Designing a helical minibinder for a putative pre-16S rRNA nuclease

This site on a putative pre-16S rRNA nuclease from an Armatimonadota bacterium mixes hydrophobic side chains with acidic and basic ones. A binder must cover the oily surface without stripping water from charges that then find no partner. Every structure and effect on binding described here comes from computation, with no experiment behind it.

The target sequence is: MRIAALDVGEKTIGVAISDETASVALPFGTIRRTESEKKDLAEVANLVAEHGVSKVVVGLPVMLRGEESVQARKVRAFAEKLARRIKVPVVFWDERLTTVEATKTLADSGFRKKHRKDVVDAVAASLVLQGYLESSRKEAFGE

The starting binder, 63 residues long, is: SEEEDIRRLRHLARKIRGTIRELESGKADDLEEDLLIATILLLIIRMERVIRKMIRKRERARQ

In silico complex, binder last:
């Protein structure tokens, strides 16, 4: 069973996919958004089917003052449309619950400038996914 | 438990080895190479965290 995470932006969608045991999050890549949201949704749906993904985790941007930002509303709308298109659960993960230390280390690591954004986006998605996976393990043990 | 921590290390090591094999295959383009290298670095960071937890657990057990 594999779990995918999406970091949905305005121009790109960062993607991470777990290993087969759903215990380790791995950066996968970046989908470029188009002028057609329907095409964007179809590309994500194809990825989910191709990789045998059994659940999709969508990261929500950090909320200010306890309110949902405009960007978070757009991400939620995208995820709800995706959920109607695919046969597997779509759940949200609050990005504020994700450890950011690794993101800074990788951002400073000197990757090629032309790839840096794509790499950072995929890594950001993997940190969302890893946070979700760790939380699910703790709940199973503690509950 | 320490047994669970060792199992996590073993699993992470297998993922690192698999990622290195993908690099060795020569099939990755430049972007794919950067993603694979970033993956290895991320996995190493996670291994370090597990190791630090193991060290702290052993320190507490000796006190």
């Amino acid at each position: 069973m594999r779990i995918a995470a999406l970091d949905v932006g305005e121009k790109t969608i960062g993607v991470a996919i777990s290993d087969e045991t759903a215990s380790v999050a791995l950066p996968f890549g970046t989908i470029r958004r188009t002028e057609s949201e329907k095409k964007d949704l179809a590309e994500v749906a194809n990825l989910v089917a191709e990789h045998g993904v059994s659940k999709v985790v969508v990261g929500l941007p950090v909320m200010l003052r306890g309110e949902e930002s405009v960007q978070a509303r757009k991400v939620r709308a995208f995820a709800e449309k995706l959920a109607r298109r695919i046969k597997v659960p779509v759940v949200f993960w609050d990005e504020r619950l994700t450890t950011v230390e690794a993101t800074k280390t990788l951002a400073d690591s000197g990757f090629r400038k032309k790839h840096r954004k794509d790499v950072v986006d995929a890594v950001a998605a993997s940190l969302v996914l890893q946070g979700y996976l760790e939380s699910s393990r703790k709940e199973a043990f503690g509950e | 438990s320490e047994e669970e921590d060792i199992r996590r290390l073993r699993h992470l090591a297998r993922k690192i080895r698999g990622t290195i094999r993908e690099l060795e295959s020569g099939k990755a383009d430049d972007l794919e190479e950067d993603l694979l290298i970033a993956t290895i670095l991320l996995l190493i960071i996670r291994m370090e965290r597990v190791i630090r937890k193991m060290i702290r657990k052993r320190e507490r057990a000796r006190q």

The binder's first helix lies by target Asp19 to Val24, and its second runs across target Leu26, Pro27, Leu106 and Phe111. Each design is made from, and compared with, the best one so far, called the baseline.

Ile37Val brings no predicted departure from the baseline. Valine is a carbon shorter but still rests against target Phe111, so the extra carbon appears dispensable. Isoleucine stays.

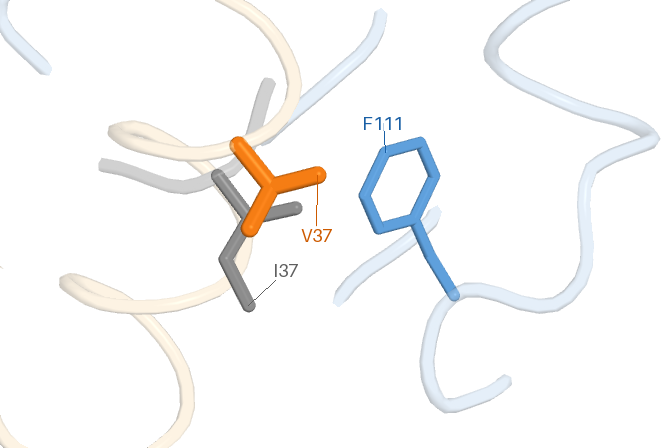
Ile37Val beside target Phe111, with the old side chain gray, the new one orange and target residues blue. Only one of the repeated predictions is pictured each time, with dashes for its possible hydrogen bonds; a bond that most other predictions lack is treated as absent in the text.

The design with Glu33Arg and Ala38Val shows unchanged predicted binding. Binder position 33 gives up its salt bridge to target Arg112, while Val38 extends alanine's contact with target Phe111 to Val119 and Val123. A loss and a gain may cancel, or neither may matter much. Neither change is kept.

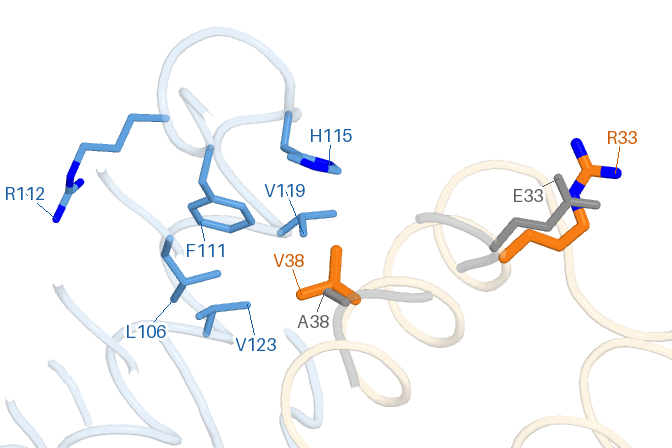
Glu33Arg and Ala38Val near target Phe111, Arg112, Val119 and Val123.

Arg49Asn leaves the binder's modelled grip as it was. The short, neutral asparagine loses the salt bridge to target Glu101 and finds no replacement. Surface salt bridges often contribute little because water competes for both charges, which may apply here. The baseline stands.

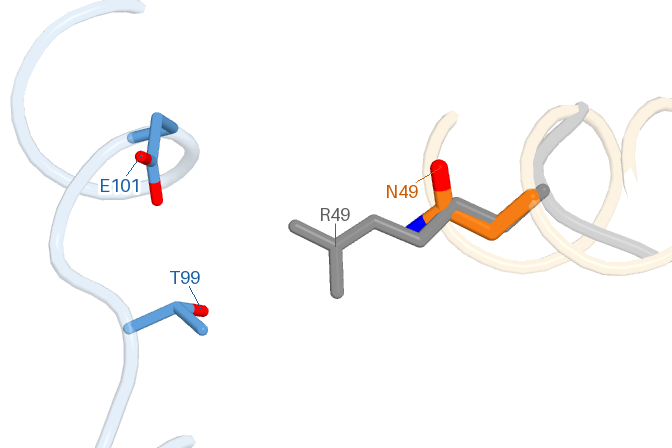
Arg49Asn near target Thr99 and Glu101.

For Glu4Asp with Leu41Ile, predicted affinity is level with the baseline. Aspartate loses glutamate's salt bridge to target Arg137 and its contact with Phe141, while isoleucine meets target Leu106 as leucine does. The binder's N-terminal contacts seem expendable, but the pair is not adopted.

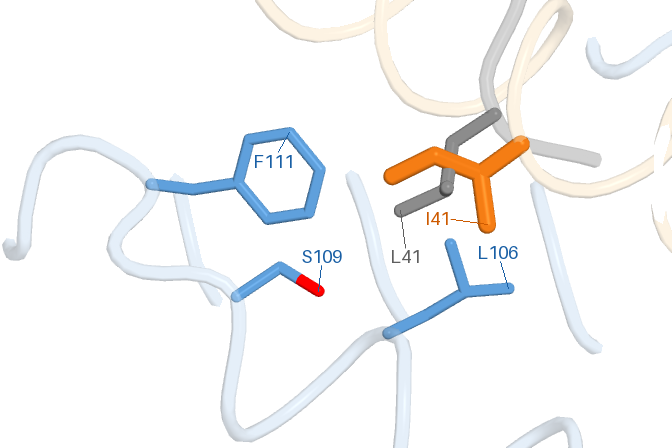
Leu41Ile beside target Leu106, Ser109 and Phe111.

The variant with Leu12Phe and Leu43Arg shows far poorer predicted binding. In the baseline, binder Leu12 touches target Val24 and binder Leu43 touches target Leu26. The variant cannot be placed reliably, so its contacts are unknown. Added bulk, added charge or both could be responsible, and the leucines remain.

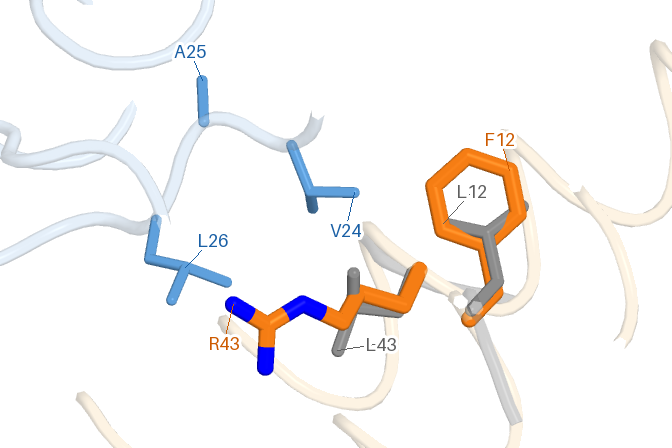
Leu12Phe and Leu43Arg laid onto the earlier pose, near target Val24, Ala25 and Leu26.

Lys15Leu tightens the modelled grip. Lysine lies against target Asp19 and forms a salt bridge with Glu20. Leucine gives up the bridge, stays against Asp19 and also reaches target Val24. Covering that valine is plausibly worth more than the ion pair. This design becomes the baseline.

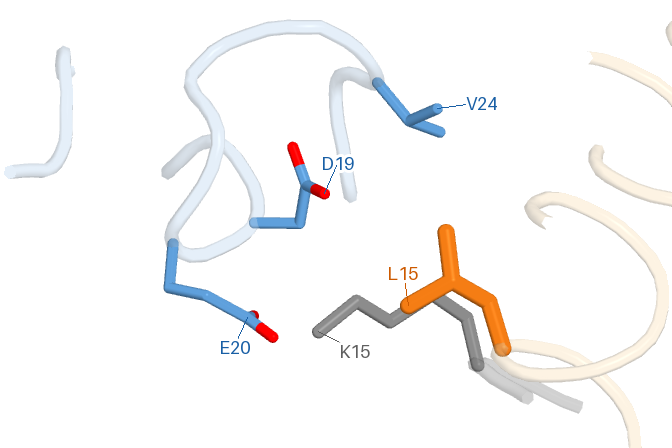
Lys15Leu beside target Asp19, Glu20 and Val24.

With Arg46Ser, computed affinity stays about the same. Arginine lies along target Gln130 and hydrogen-bonds to it, whereas serine makes no lasting contact. Binder Arg49 picks up a salt bridge to target Glu134, which may compensate. Arg46 is retained, though it appears inessential.

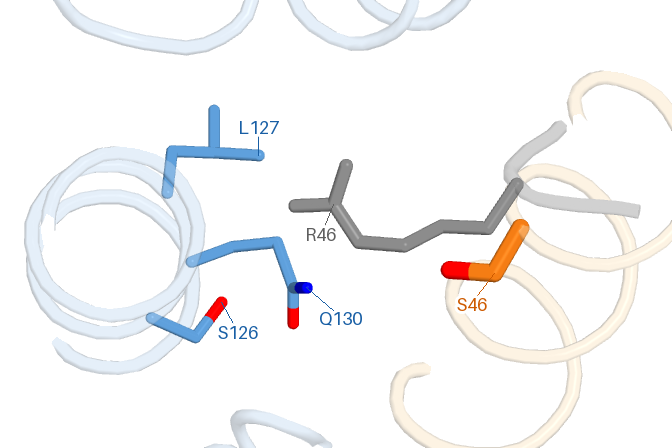
Arg46Ser near target Ser126, Leu127 and Gln130.

The Leu43Arg variant, this time with no accompanying change, shows far weaker predicted binding and is discarded. Again no reliable placement emerges. The likely reason is that a strongly hydrated charge replaces the leucine covering target Leu26. This change could explain the earlier paired loss by itself, leaving the effect of Leu12Phe unknown.

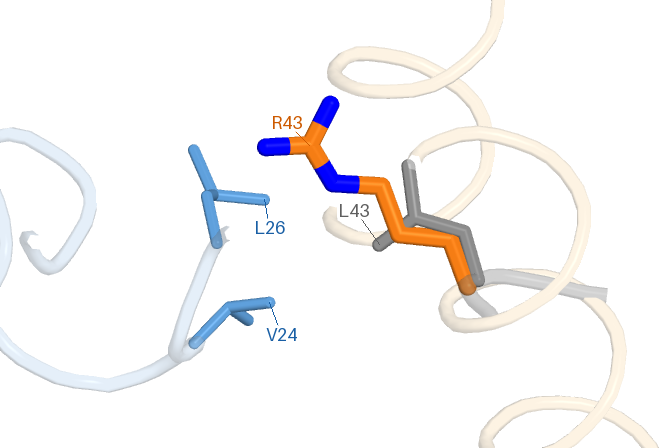
Leu43Arg laid onto the earlier pose, beside target Val24 and Leu26.

Asp30Gln and Leu42Tyr together loosen the modelled grip. Gln30 stays against target Arg112 and hydrogen-bonds to Lys114, but loses aspartate's salt bridge and backbone hydrogen bond with Arg112. Tyr42 keeps leucine's contact with target Pro27 and adds Ser126, while binder Arg46 loses its hydrogen bond to target Gln130. Either the missing charge or the larger ring could be costly, and neither is kept.

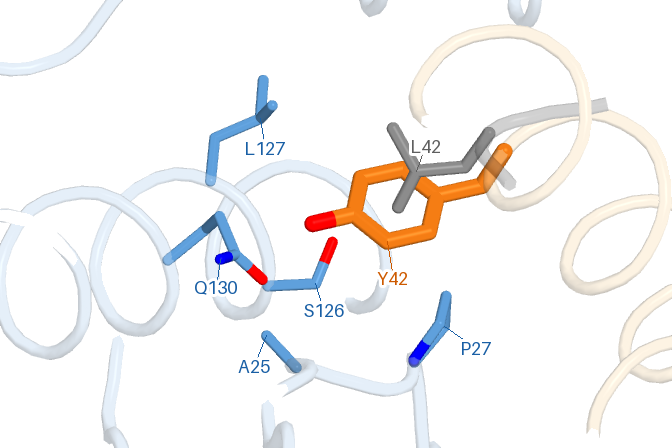
Leu42Tyr among target Pro27, Ser126, Leu127 and Gln130.

Leu31Ile with Leu41Ala produces no clear shift in predicted affinity. Binder position 31 leaves target His115 and only grazes Asp118 and Val119, while Ala41 no longer reaches target Leu106. Neither leucine seems to bear much load, and the baseline is unchanged.

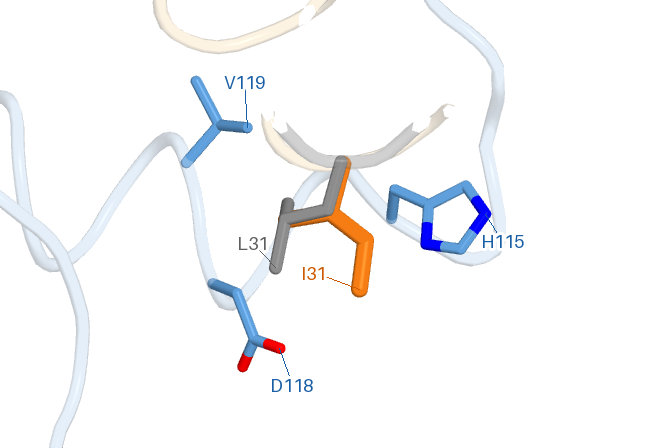
Leu31Ile near target His115, Asp118 and Val119.

The design with His11Leu and Leu41Lys shows better predicted binding. Binder position 11 trades a hydrogen bond to target Asp19 for close contact with Asp19 and Val24, and binder Leu15 now also reaches target Leu26. Lys41 still touches target Leu106 and adds hydrogen bonds to the side chain and backbone of Ser109. Lysine's hydrocarbon stem and polar tip can suit such a mixed surface, but the credit cannot be divided. Both changes enter the baseline.

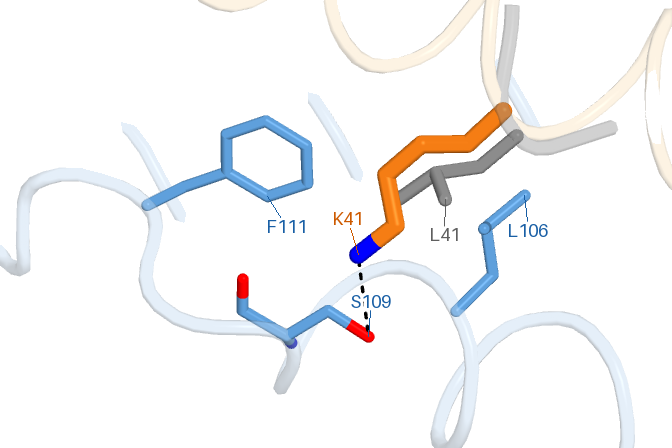
Leu41Lys beside target Leu106, Ser109 and Phe111.

Asp30Glu keeps the modelled grip much as it was. Glutamate preserves aspartate's interactions with target Arg112 and adds a salt bridge to Lys114. As at binder position 49, a surface ion pair seems to count for little. Aspartate stays.

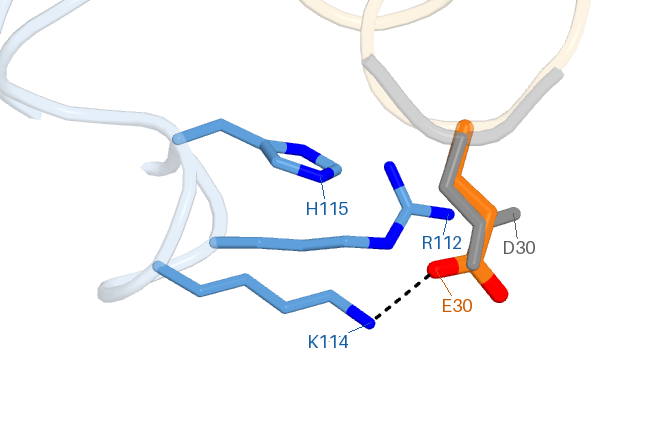
Asp30Glu near target Arg112, Lys114 and His115.

For Ile37Leu with Leu42Ala, predicted affinity falls far below the baseline, and the pair is dropped. Binder Ile37 normally meets target Phe111, and binder Leu42 spans target Pro27 and Leu106. The variant has no dependable placement to inspect. A cavity left by alanine is a reasonable suspicion, but the reshaped side chain at 37 may contribute.

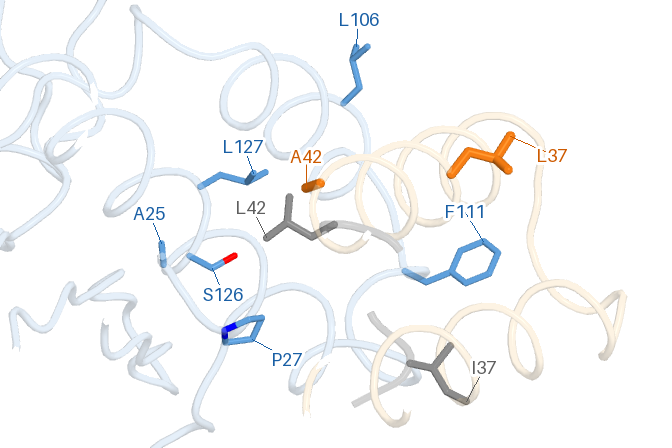
Ile37Leu and Leu42Ala near target Pro27, Leu106, Phe111 and Leu127.

The variant with Arg8Met and Arg46Leu shows stronger predicted binding. Binder Arg8 pairs with target Glu134 but also sits near the like charge of Arg137. Methionine removes both interactions and only brushes target Ser23, Val24 and Arg137. Leu46 lies against target Gln130 as arginine did, while binder Ile45 gains contact with target Ala102 and binder Arg49 takes over Glu134. Less repulsion or a lower cost of shedding water could explain the gain, though neither change is isolated. Both are carried forward.

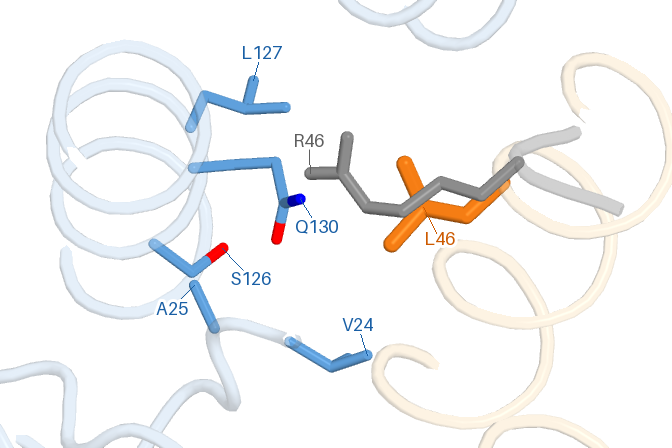
Arg46Leu near target Val24, Ser126, Leu127 and Gln130.

Asp34Glu greatly loosens the modelled grip. Aspartate nestles against target His115 and Val119, hydrogen-bonding to His115 and to the backbone of Arg116. With glutamate, the binder sits differently and this residue only skims Arg116. The charge is identical, so the extra methylene probably spoils a close geometric fit. Aspartate is retained.

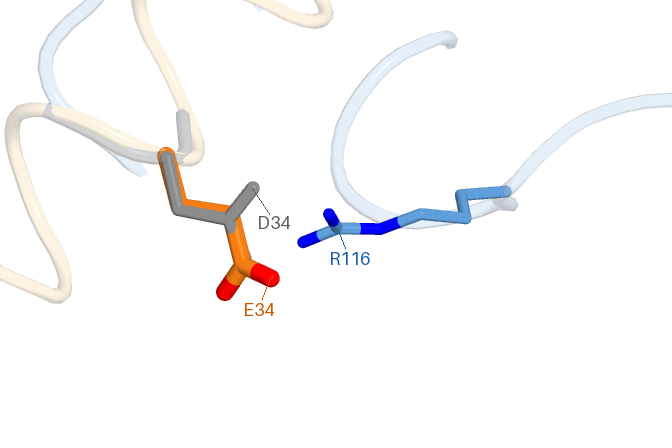
Asp34Glu near target Arg116, with the old binder laid onto the new pose.

With Leu15Phe and Leu43Lys, computed affinity declines sharply, and the baseline stands. Phe15 touches the same target residues as leucine: Asp19, Val24 and Leu26. Lys43 leaves Leu26 for target Val24 and a hydrogen bond to the backbone of Ala25, and binder Asp34 loses its hydrogen bond to target His115. The result with arginine makes the charge at 43 the likelier cause, although phenylalanine is not tested alone.

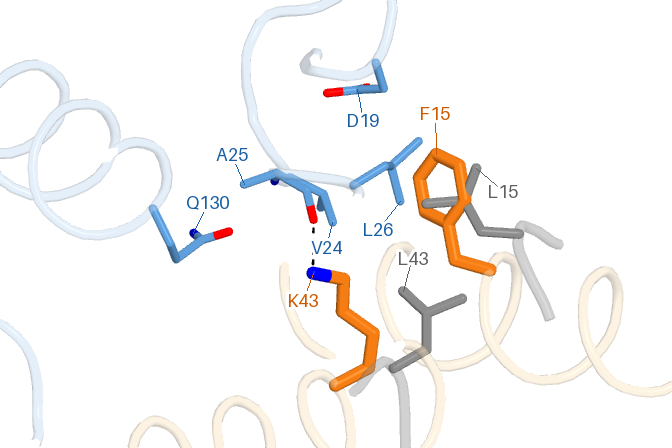
Leu15Phe and Leu43Lys near target Asp19, Val24, Ala25 and Leu26.

The Leu42Met variant shows essentially unchanged predicted binding. Methionine exchanges leucine's contact with target Pro27 for contacts with Val123 and Leu127. A flexible hydrophobic side chain of similar size apparently fills this space about as well, and leucine stays.

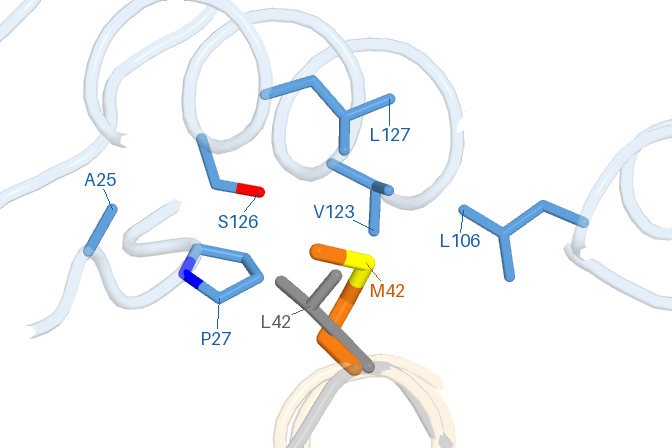
Leu42Met among target Pro27, Val123 and Leu127.

The best design carries Arg8Met, His11Leu, Lys15Leu, Leu41Lys and Arg46Leu. It is predicted to bind far better than the starting binder, with a confidently modelled interface. In this model, binder Lys41 lies against target His115 and hydrogen-bonds to it, so its earlier pairing with Ser109 is not a fixed feature.

Its sequence is: SEEEDIRMLRLLARLIRGTIRELESGKADDLEEDLLIATIKLLIILMERVIRKMIRKRERARQ

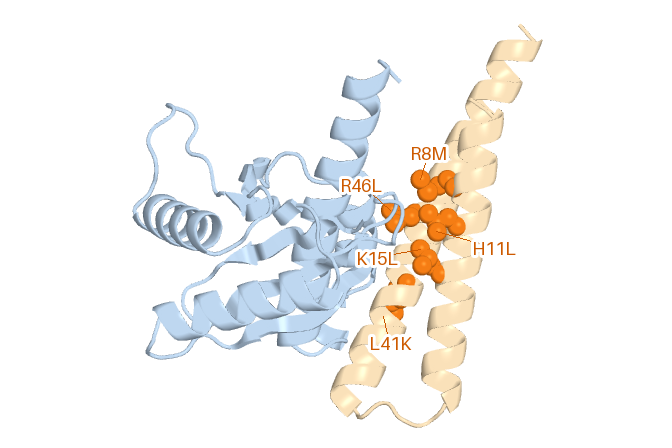
The whole final complex, with the target pale blue, the binder pale orange and side chains that differ from the start as orange spheres.

The predictions favor a binder that covers target Val24, Leu26 and Pro27 with medium-sized aliphatic side chains. On the first helix, that means leucine at 15, supported by leucines at 11 and 12. On the second, it means leucine at 43 and leucine or methionine at 42, with Ala38 against target Phe111 and Ile45 against target Ala102, Thr105 and Leu106. They also favor the short aspartate at binder position 34, fitted to target His115 and the Arg116 backbone. Leu11 with Lys41, and Met8 with Leu46, are supported only as pairs.

The predictions argue against a positive charge at binder position 43 and a longer acid at 34, and, less certainly, against alanine or tyrosine at 42. Salt bridges at the rim, from binder positions 4, 30, 33 and 49, can be added or lost with little computed effect, so hydrophobic coverage and the fit of binder Asp34 take priority.